The target is a winged helix-turn-helix domain-containing protein from Cyanophyceae.

Target sequence: MTYLEFNILHLLANYPDRAWSRQQIIEKIWGWNCNNPGDEQIVSVHIAQIRKKLSQVDAAAAQLIKTVRNYGYRFDRPPICENTLNQNVS

Starting nanobody, numbered sequentially: QVQLVESGGALVQPGGSLRLSCAASGFTSSIYMMRWYRQAPGKEREWVATIASSSSATAYEDSVKGRFTISRDDARNTVYLQMNSLKPEDTAVYYCAKEWRDDEYGRAELSWGQGTQVTVSS

In silico complex, binder last:
């Protein structure tokens, strides 16, 4: 998992059940708040790569990142099941 | 101090191909985006493509999607724009740009190259 992929996953997982817009992810990870063309596509590609890499470890882990249609992404809180909750992605 | 030097611009016939290069020097940031822009005569500079650092994440302006490919060679600190199926509408000066964040201070910086001319004409 690349440095940027890990930072995005960490951002989402630290705020479970909070929806983040693509632009909010740009601002938090890259640090600029200008609306640059194409940056939302960059976020979408990173999410796809994170999901792909999570699925190689555990197919259910990839489903923890949900797409919020026409907005962005969120990390769904796992069910009350300590084994799922305590798995680290590193 | 970041310096960007574009190369590879040429005169080419419609339907042809070119590969542009953007050699970068003078930076050590691990968080950046490299971008290609173009400016046709009498028009404003427009975005063409972006590639993010440390990944294969790319984005393209709609009119070039499927025809242009941005790529990166980290060993040479060089970004490429492979342009296929060129049209007269692609005639422009092509600029590379780097936007990066200094992790220590968190400031965003932007640098531009000098540009390379691409002409698509029969």
């Amino acid at each position: 998992m690349t440095y940027l992929e890990f930072n995005i996953l960490h951002l989402l997982a630290n705020y479970p059940d909070r929806a983040w817009s693509r632009q909010q992810i740009i601002e938090k990870i890259w640090g600029w708040n200008c609306n640059n063309p194409g940056d939302e596509q960059i976020v979408s590609v990173h999410i796809a790569q994170i999901r792909k890499k999570l699925s190689q470890v555990d197919a259910a882990a990839a489903q923890l990142i949900k797409t919020v249609r026409n907005y962005g992404y969120r990390f769904d809180r796992p069910p009350i099941c300590e084994n799922t909750l305590n798995q680290n992605v590193s | 101090q970041v310096q960007l030097v574009e190369s590879g611009g040429a005169l080419v016939q419609p339907g042809g191909s070119l590969r542009l290069s953007c050699a970068a020097s003078g930076f050590t940031s691990s968080i950046y985006m490299m971008r290609w822009y173009r400016q046709a005569p009498g028009k404003e500079r427009e975005w063409v493509a972006t590639i993010a650092s440390s990944s294969s994440a790319t984005a393209y302006e709609d009119s070039v999607k499927g025809r242009f490919t941005i790529s990166r060679d980290d060993a040479r600190n060089t970004v490429y724009l492979q342009m296929n199926s060129l049209k007269p509408e692609d005639t422009a000066v092509y600029y590379c740009a780097k936007e990066w964040r200094d992790d220590e201070y968190g400031r965003a910086e932007l640098s531009w190259g000098q540009g390379t001319q691409v002409t698509v004409s029969s």

All the structures and outcomes here come from computational predictions of the interface, and none is measured.

The first design changes the binder's S to V at position 53, S to Q at 54, A to Y at 59 and W to V at 100. A59 in CDR2 rests against target G38, Q41 and I42, while the others only graze target T2, L4 or W32. Predicted binding is weaker, so the starting sequence remains the parent, the best design so far. No reliable pose emerges. Tyrosine may be too large for the alanine's site, but the mutations can't be separated.

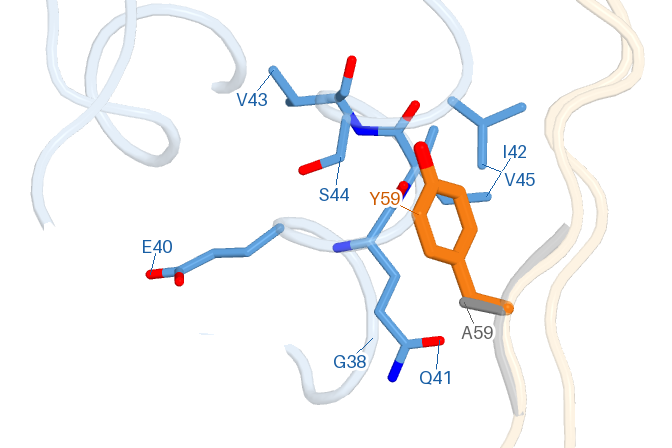
A to Y at position 59, overlaid on the parent's pose near target G38, Q41 and I42, with the old side chain gray, the new one orange and the target blue. Each close-up shows one of several predicted models, with close polar atoms joined by dashes; the discussion ignores those that don't recur across predictions.

Next is S to G at position 56, a CDR2 serine that just brushes target Q49. Predicted binding is essentially unchanged, and the parent stays. The glycine has no lasting target contact, and binder A57 loses its packing against target H46. The serine side chain seems to contribute little.

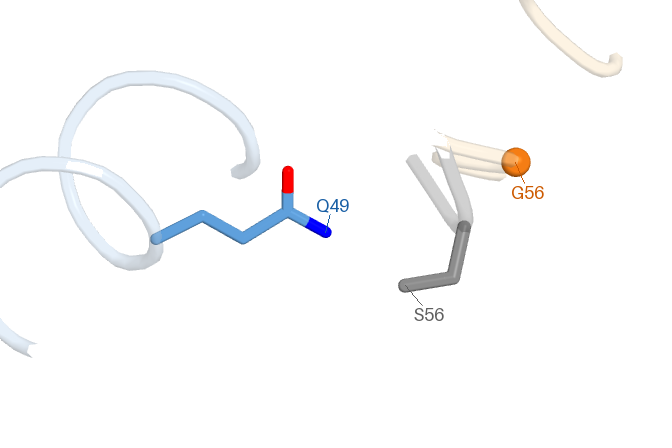
S to G at position 56, beside target Q49.

Another design combines R to G at position 35, S to F at 54, R to I at 101 and A to Y at 108. Binder R35 forms a salt bridge with target D39 and lies against N36. S54 skims target T2 and L4, R101 meets target G31, and A108 meets target W32. The calculation strongly disfavors the set and cannot place it confidently. Losing the charge pair is a plausible cause, though the other mutations may contribute.

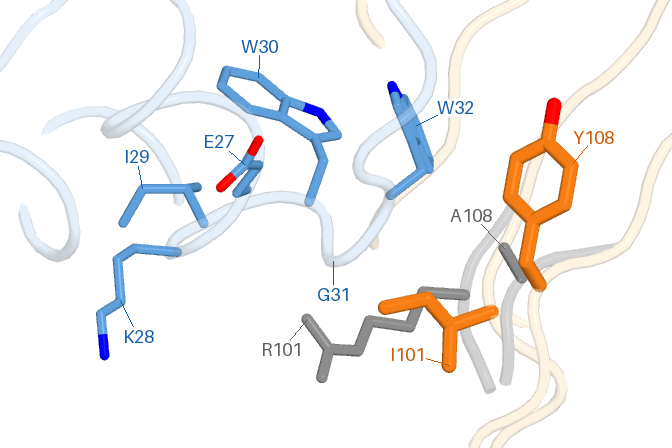
R to I at position 101 and A to Y at 108, overlaid on the parent's pose near target G31 and W32.

M to L at position 33 alters a CDR1 residue nestled among target W30, W32, D39 and I42. Predicted binding is much weaker, with no dependable pose. Both residues are hydrophobic, so shape is the likely issue: branched leucine may not fit where flexible methionine does.

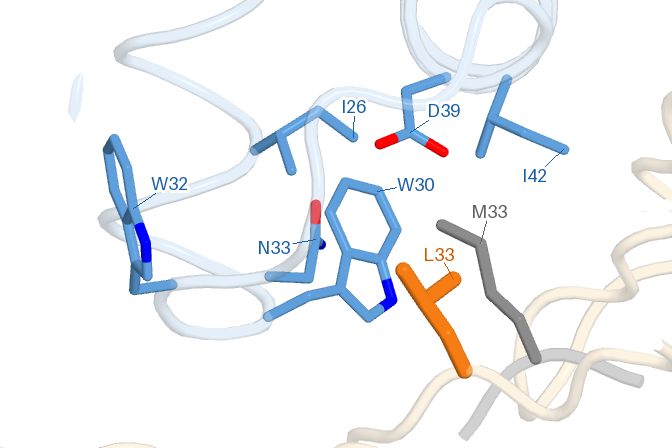
M to L at position 33, among target W30, W32, D39 and I42.

Now take I to Y at position 31, A to S at 52, S to E at 54 and E to S at 99. Binder I31 sits against target Y3, L4 and W30, while E99 contacts target W32 and hydrogen bonds to N36. A52 and S54 touch the target only lightly. The combination is computed to be unfavorable, and its placement is uncertain. Tyrosine might crowd the isoleucine's hydrophobic patch, but this design doesn't isolate that effect.

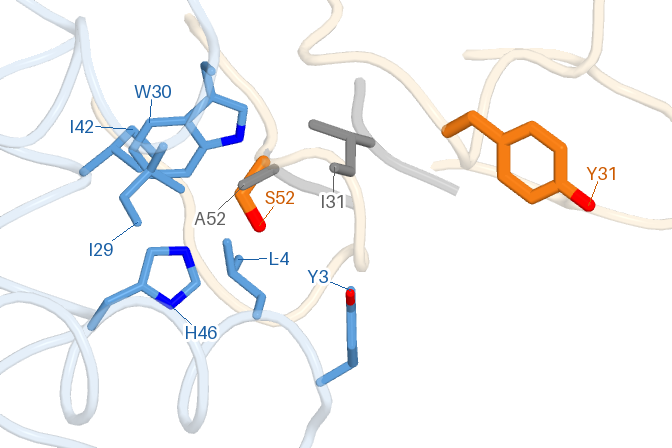
A to S at position 52 and I to Y at 31, with target Y3, L4, W30 and H46.

The next set is T to P at position 58, A to H at 59, E to Q at 99 and R to P at 101. In the parent, T58 grazes target I42 and V45, A59 meets target G38, Q41 and I42, and E99 and R101 engage the target loop carrying G31, W32 and N36. Predicted binding falls sharply. There is no trustworthy pose to inspect, but the prolines could distort CDR2 and CDR3 by restricting the backbone.

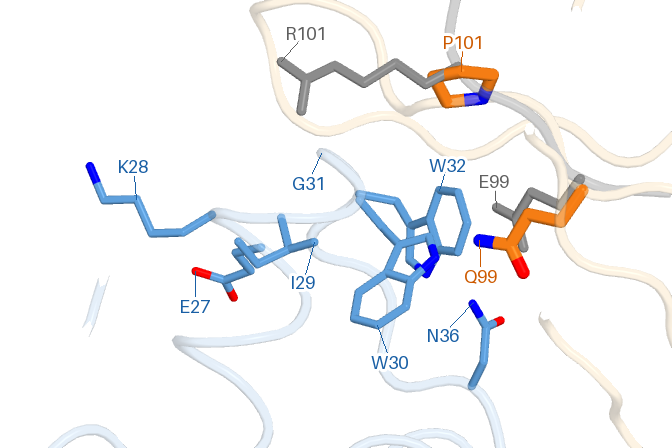
R to P at position 101 and E to Q at 99, overlaid on the parent's pose near target G31, W32 and N36.

M to V at position 33 comes with A to Q at 52, A to I at 57 and E to L at 99. Binder M33 and, more loosely, A52 touch target W30 and I42. A57 lies against target I42, V45 and H46, and E99 bonds to target N36. This is computed to be highly unfavorable, and no clear binding mode appears. Shortening residue 33 while enlarging two alanines beside a target helix may spoil the fit.

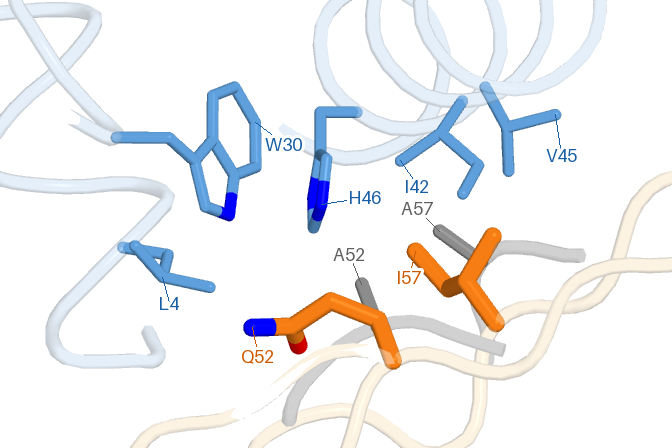
A to I at position 57 and A to Q at 52, near target I42, V45 and H46.

S to K at position 53 replaces a CDR2 serine in only marginal contact with target L4. The mutation is heavily disfavored by the calculation, which finds no convincing pose. So faint a contact doesn't explain the loss, though a long, charged side chain may be hard to accommodate here.

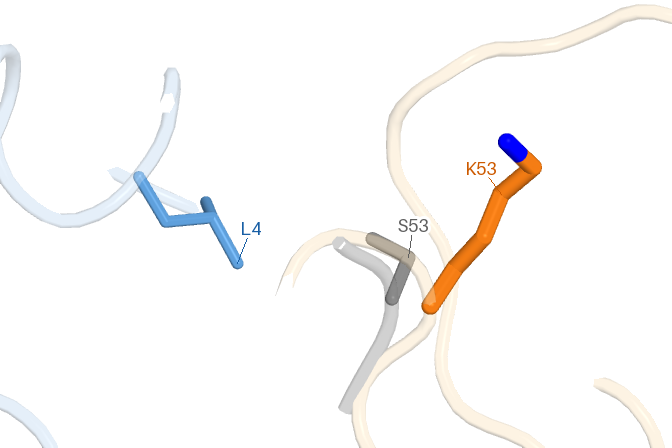
S to K at position 53, next to target L4.

The following design makes S to L at position 30, M to F at 33, S to N at 55 and R to V at 101. Binder S30 brushes target Y3, M33 sits by target W30 and I42, S55 hydrogen bonds to target H46, and R101 leans on target G31. Predicted binding is far weaker, and the pose is unresolved. Disturbing the methionine's packing or the serine's hydrogen bond could each be responsible.

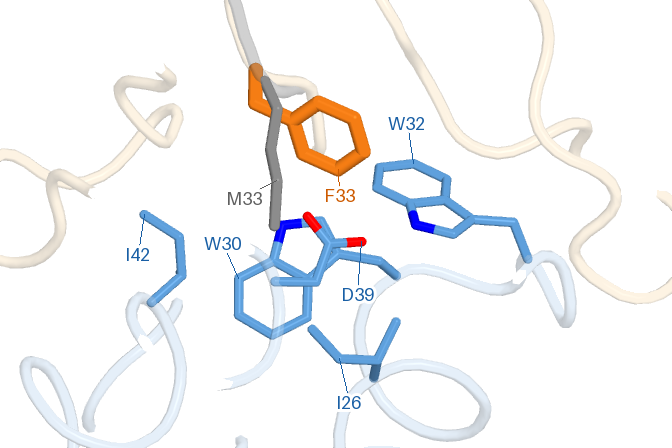
M to F at position 33, overlaid on the parent's pose among target W30, W32 and I42.

E to S at position 99 now appears alone, replacing the CDR3 glutamate that touches target W32 and bonds to N36. The calculation favors it, and this becomes the parent. S99 keeps the W32 contact and hydrogen bonds to the backbone of target W30. Nearby packing shifts: binder I31 reaches target I29, and M33 trades target W32 and D39 for I26. A small hydroxyl may suit this backbone site, and removing a negative charge near target D39 may also help. The earlier set containing this mutation evidently hid its benefit.

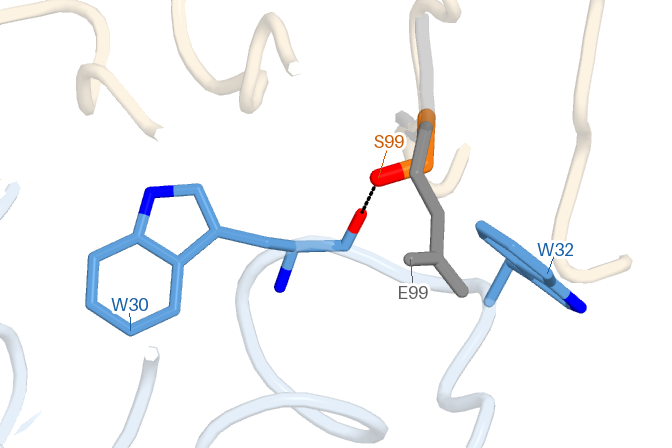
E to S at position 99, with the old binder overlaid on the new pose near target W30 and W32.

On that parent comes Y to N at position 32, where the binder's tyrosine only skims target W30. Predicted binding is stronger, so the mutation carries forward. The asparagine touches W30 just as lightly, but the neighboring packing shifts back, with binder M33 regaining target W32 and D39, and R35 regaining target N36. The effect may be indirect, as the residue's own contacts don't explain it.

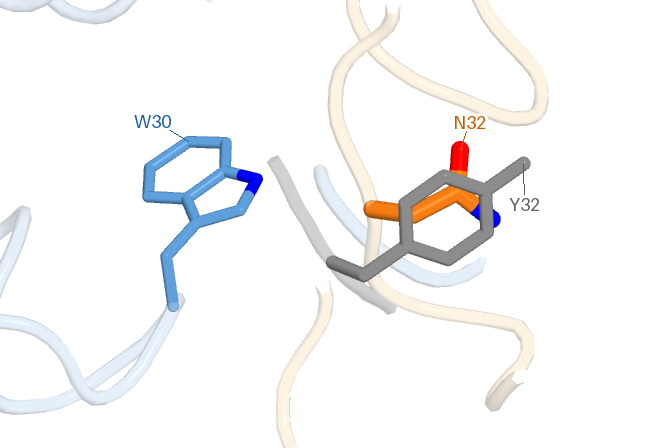
Y to N at position 32, beside target W30.

M to F at position 33 is then made by itself, at the methionine contacting target W30, W32, D39 and I42. It is computed to be unfavorable and is dropped. Phenylalanine keeps those partners and adds target I26, but binder I31 loses target Y3. The rigid ring may displace CDR1, which would agree with the leucine result: hydrophobicity alone doesn't seem sufficient here.

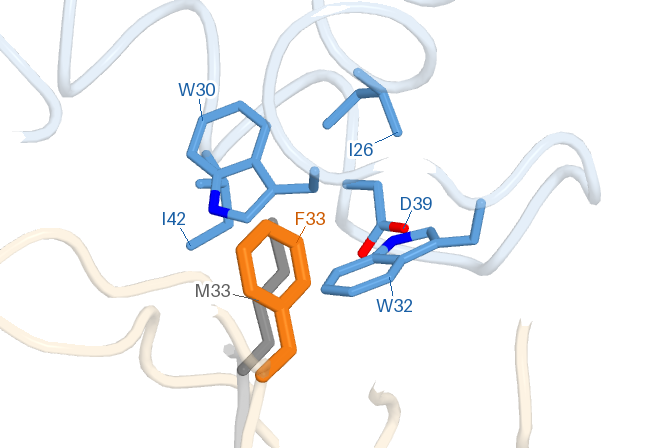
M to F at position 33, with target I26, W30, W32, D39 and I42.

Next come S to R at position 30, N to Y at 32, A to S at 52 and L to E at 110. Binder S30 and L110 have no persistent target contact, N32 grazes target W30, and A52 grazes target L4, W30, I42 and H46. The set is favored by the calculation and becomes the parent, restoring the original tyrosine at 32.

R30 now lies against target Y3, and S52 both packs with and hydrogen bonds to target H46. Y32 and E110 make only glancing contact with target W30 and N36, respectively. Elsewhere, binder Y37 bonds to target N36 and the Y105 backbone to target W32, while M33 and S99 lose their W32 packing and Y60 its bond to target Q41. A hydroxyl suits histidine and arginine can rest on an aromatic ring, but no single mutation can take the credit.

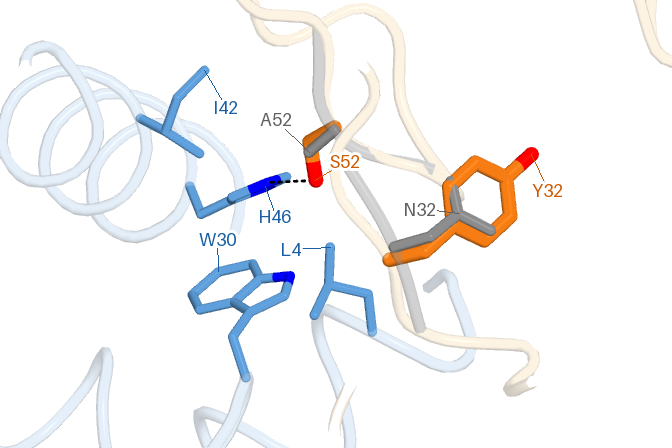
A to S at position 52 and N to Y at 32, near target L4, W30, I42 and H46.

A to Q at position 57 changes a CDR2 alanine that now sits against target V45 and H46. Predicted binding drops steeply. Glutamine keeps both contacts, but binder S52 loses its H46 packing, and Y105 and G106 lose their backbone hydrogen bonds to target W32. Extra bulk against the helix probably shifts the binder enough to disturb CDR3.

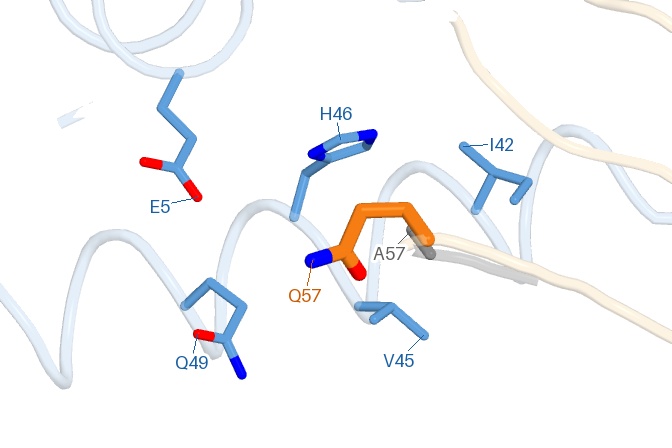
A to Q at position 57, near target I42, V45, H46 and Q49.

Within CDR3, another design makes G to K at position 106, R to N at 107, A to R at 108 and E to L at 110. The parent's G106 and A108 pair backbone to backbone with target W32, and R107 rests on that tryptophan. A108 also meets target G31 and C34, while E110 brushes target N36. The calculation disfavors this design. The new residues make faint contact at most, and binder Y105 loses its W32 bond too. Side chains can govern backbone pairing through loop shape, which may be what happens here.

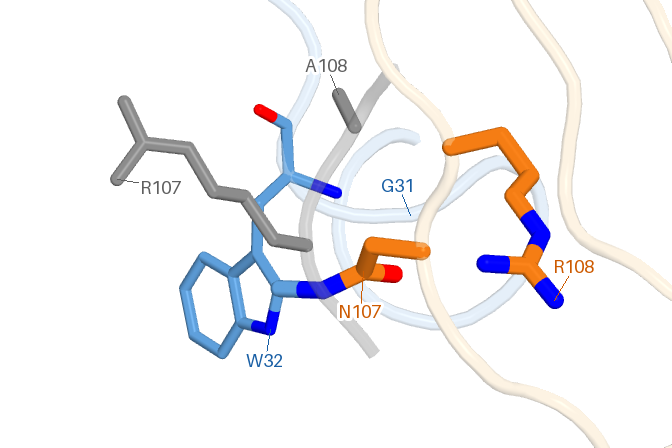
A to R at position 108 and R to N at 107, with the old binder overlaid on the new pose near target G31 and W32.

R to T at position 35 replaces the binder arginine that contacts target N36 and pairs with D39. This is computed to be very unfavorable, leaving no reliable pose. Threonine is short and neutral, so loss of the salt bridge is the likely reason.

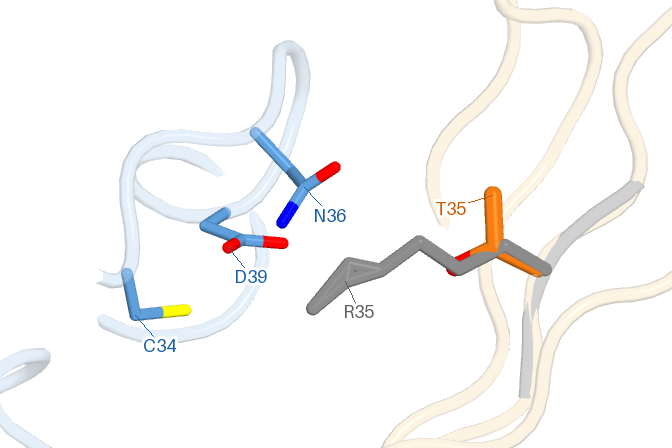
R to T at position 35, overlaid on the parent's pose near target C34, N36 and D39.

R to Q at position 35 puts a polar amide in place of the same arginine, beside target N36 and D39. Predicted binding is again much weaker than the parent's, and the binder can't be placed with confidence. Glutamine is longer than threonine and can donate hydrogen bonds, which suggests the site needs arginine's charge, its reach or both.

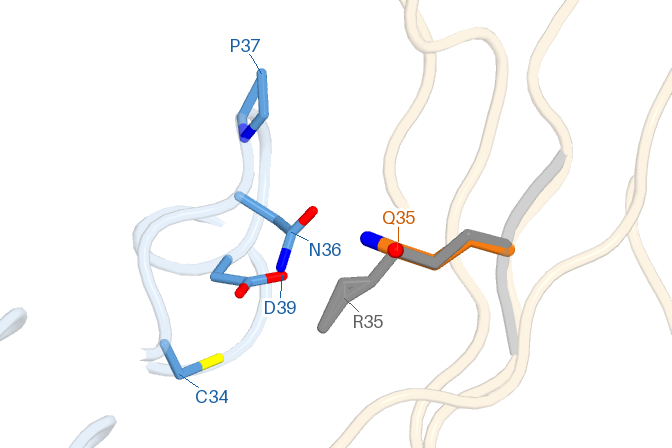
R to Q at position 35, overlaid on the parent's pose near target N36, P37 and D39.

The best design overall carries S to R at position 30, A to S at 52, E to S at 99 and L to E at 110. Its predicted binding is much stronger than the starting nanobody's, and its modelled interface is moderately confident.

Final sequence: QVQLVESGGALVQPGGSLRLSCAASGFTSRIYMMRWYRQAPGKEREWVATISSSSSATAYEDSVKGRFTISRDDARNTVYLQMNSLKPEDTAVYYCAKSWRDDEYGRAEESWGQGTQVTVSS

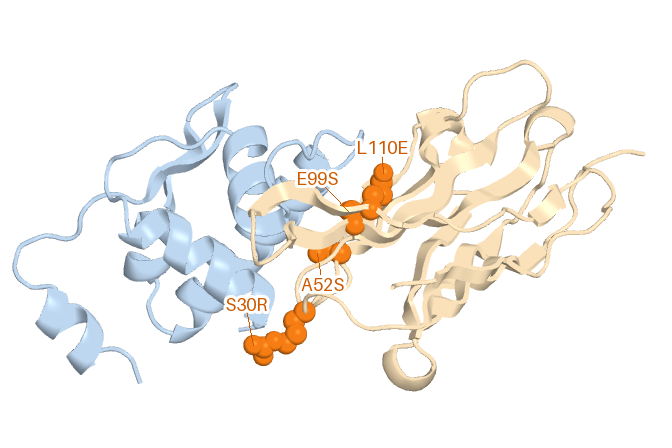
The whole final complex, with the target pale blue, the binder pale orange and side chains that differ from the start as orange spheres.

For this target, the predictions favor a binder with R35 to pair with target D39, and a flexible M33 against target W30 and I42. Hydrophobic I31 covers target Y3, L4 and W30, though it is never varied alone. Along the target helix from Q41 to Q49, they favor small CDR2 residues: alanines at 57 and 59 for close packing, and serines at 52 and 55 for hydrogen bonds to H46. In CDR3, they favor serine over glutamate at 99, and a loop at 105 to 108 whose backbone can bond to target W32. R30, S52 and E110 are supported only as a group.

The calculations argue against neutral replacements at binder position 35, branched or aromatic residues at 33, lysine at 53, added bulk at 57, and rewriting 106 to 108 wholesale.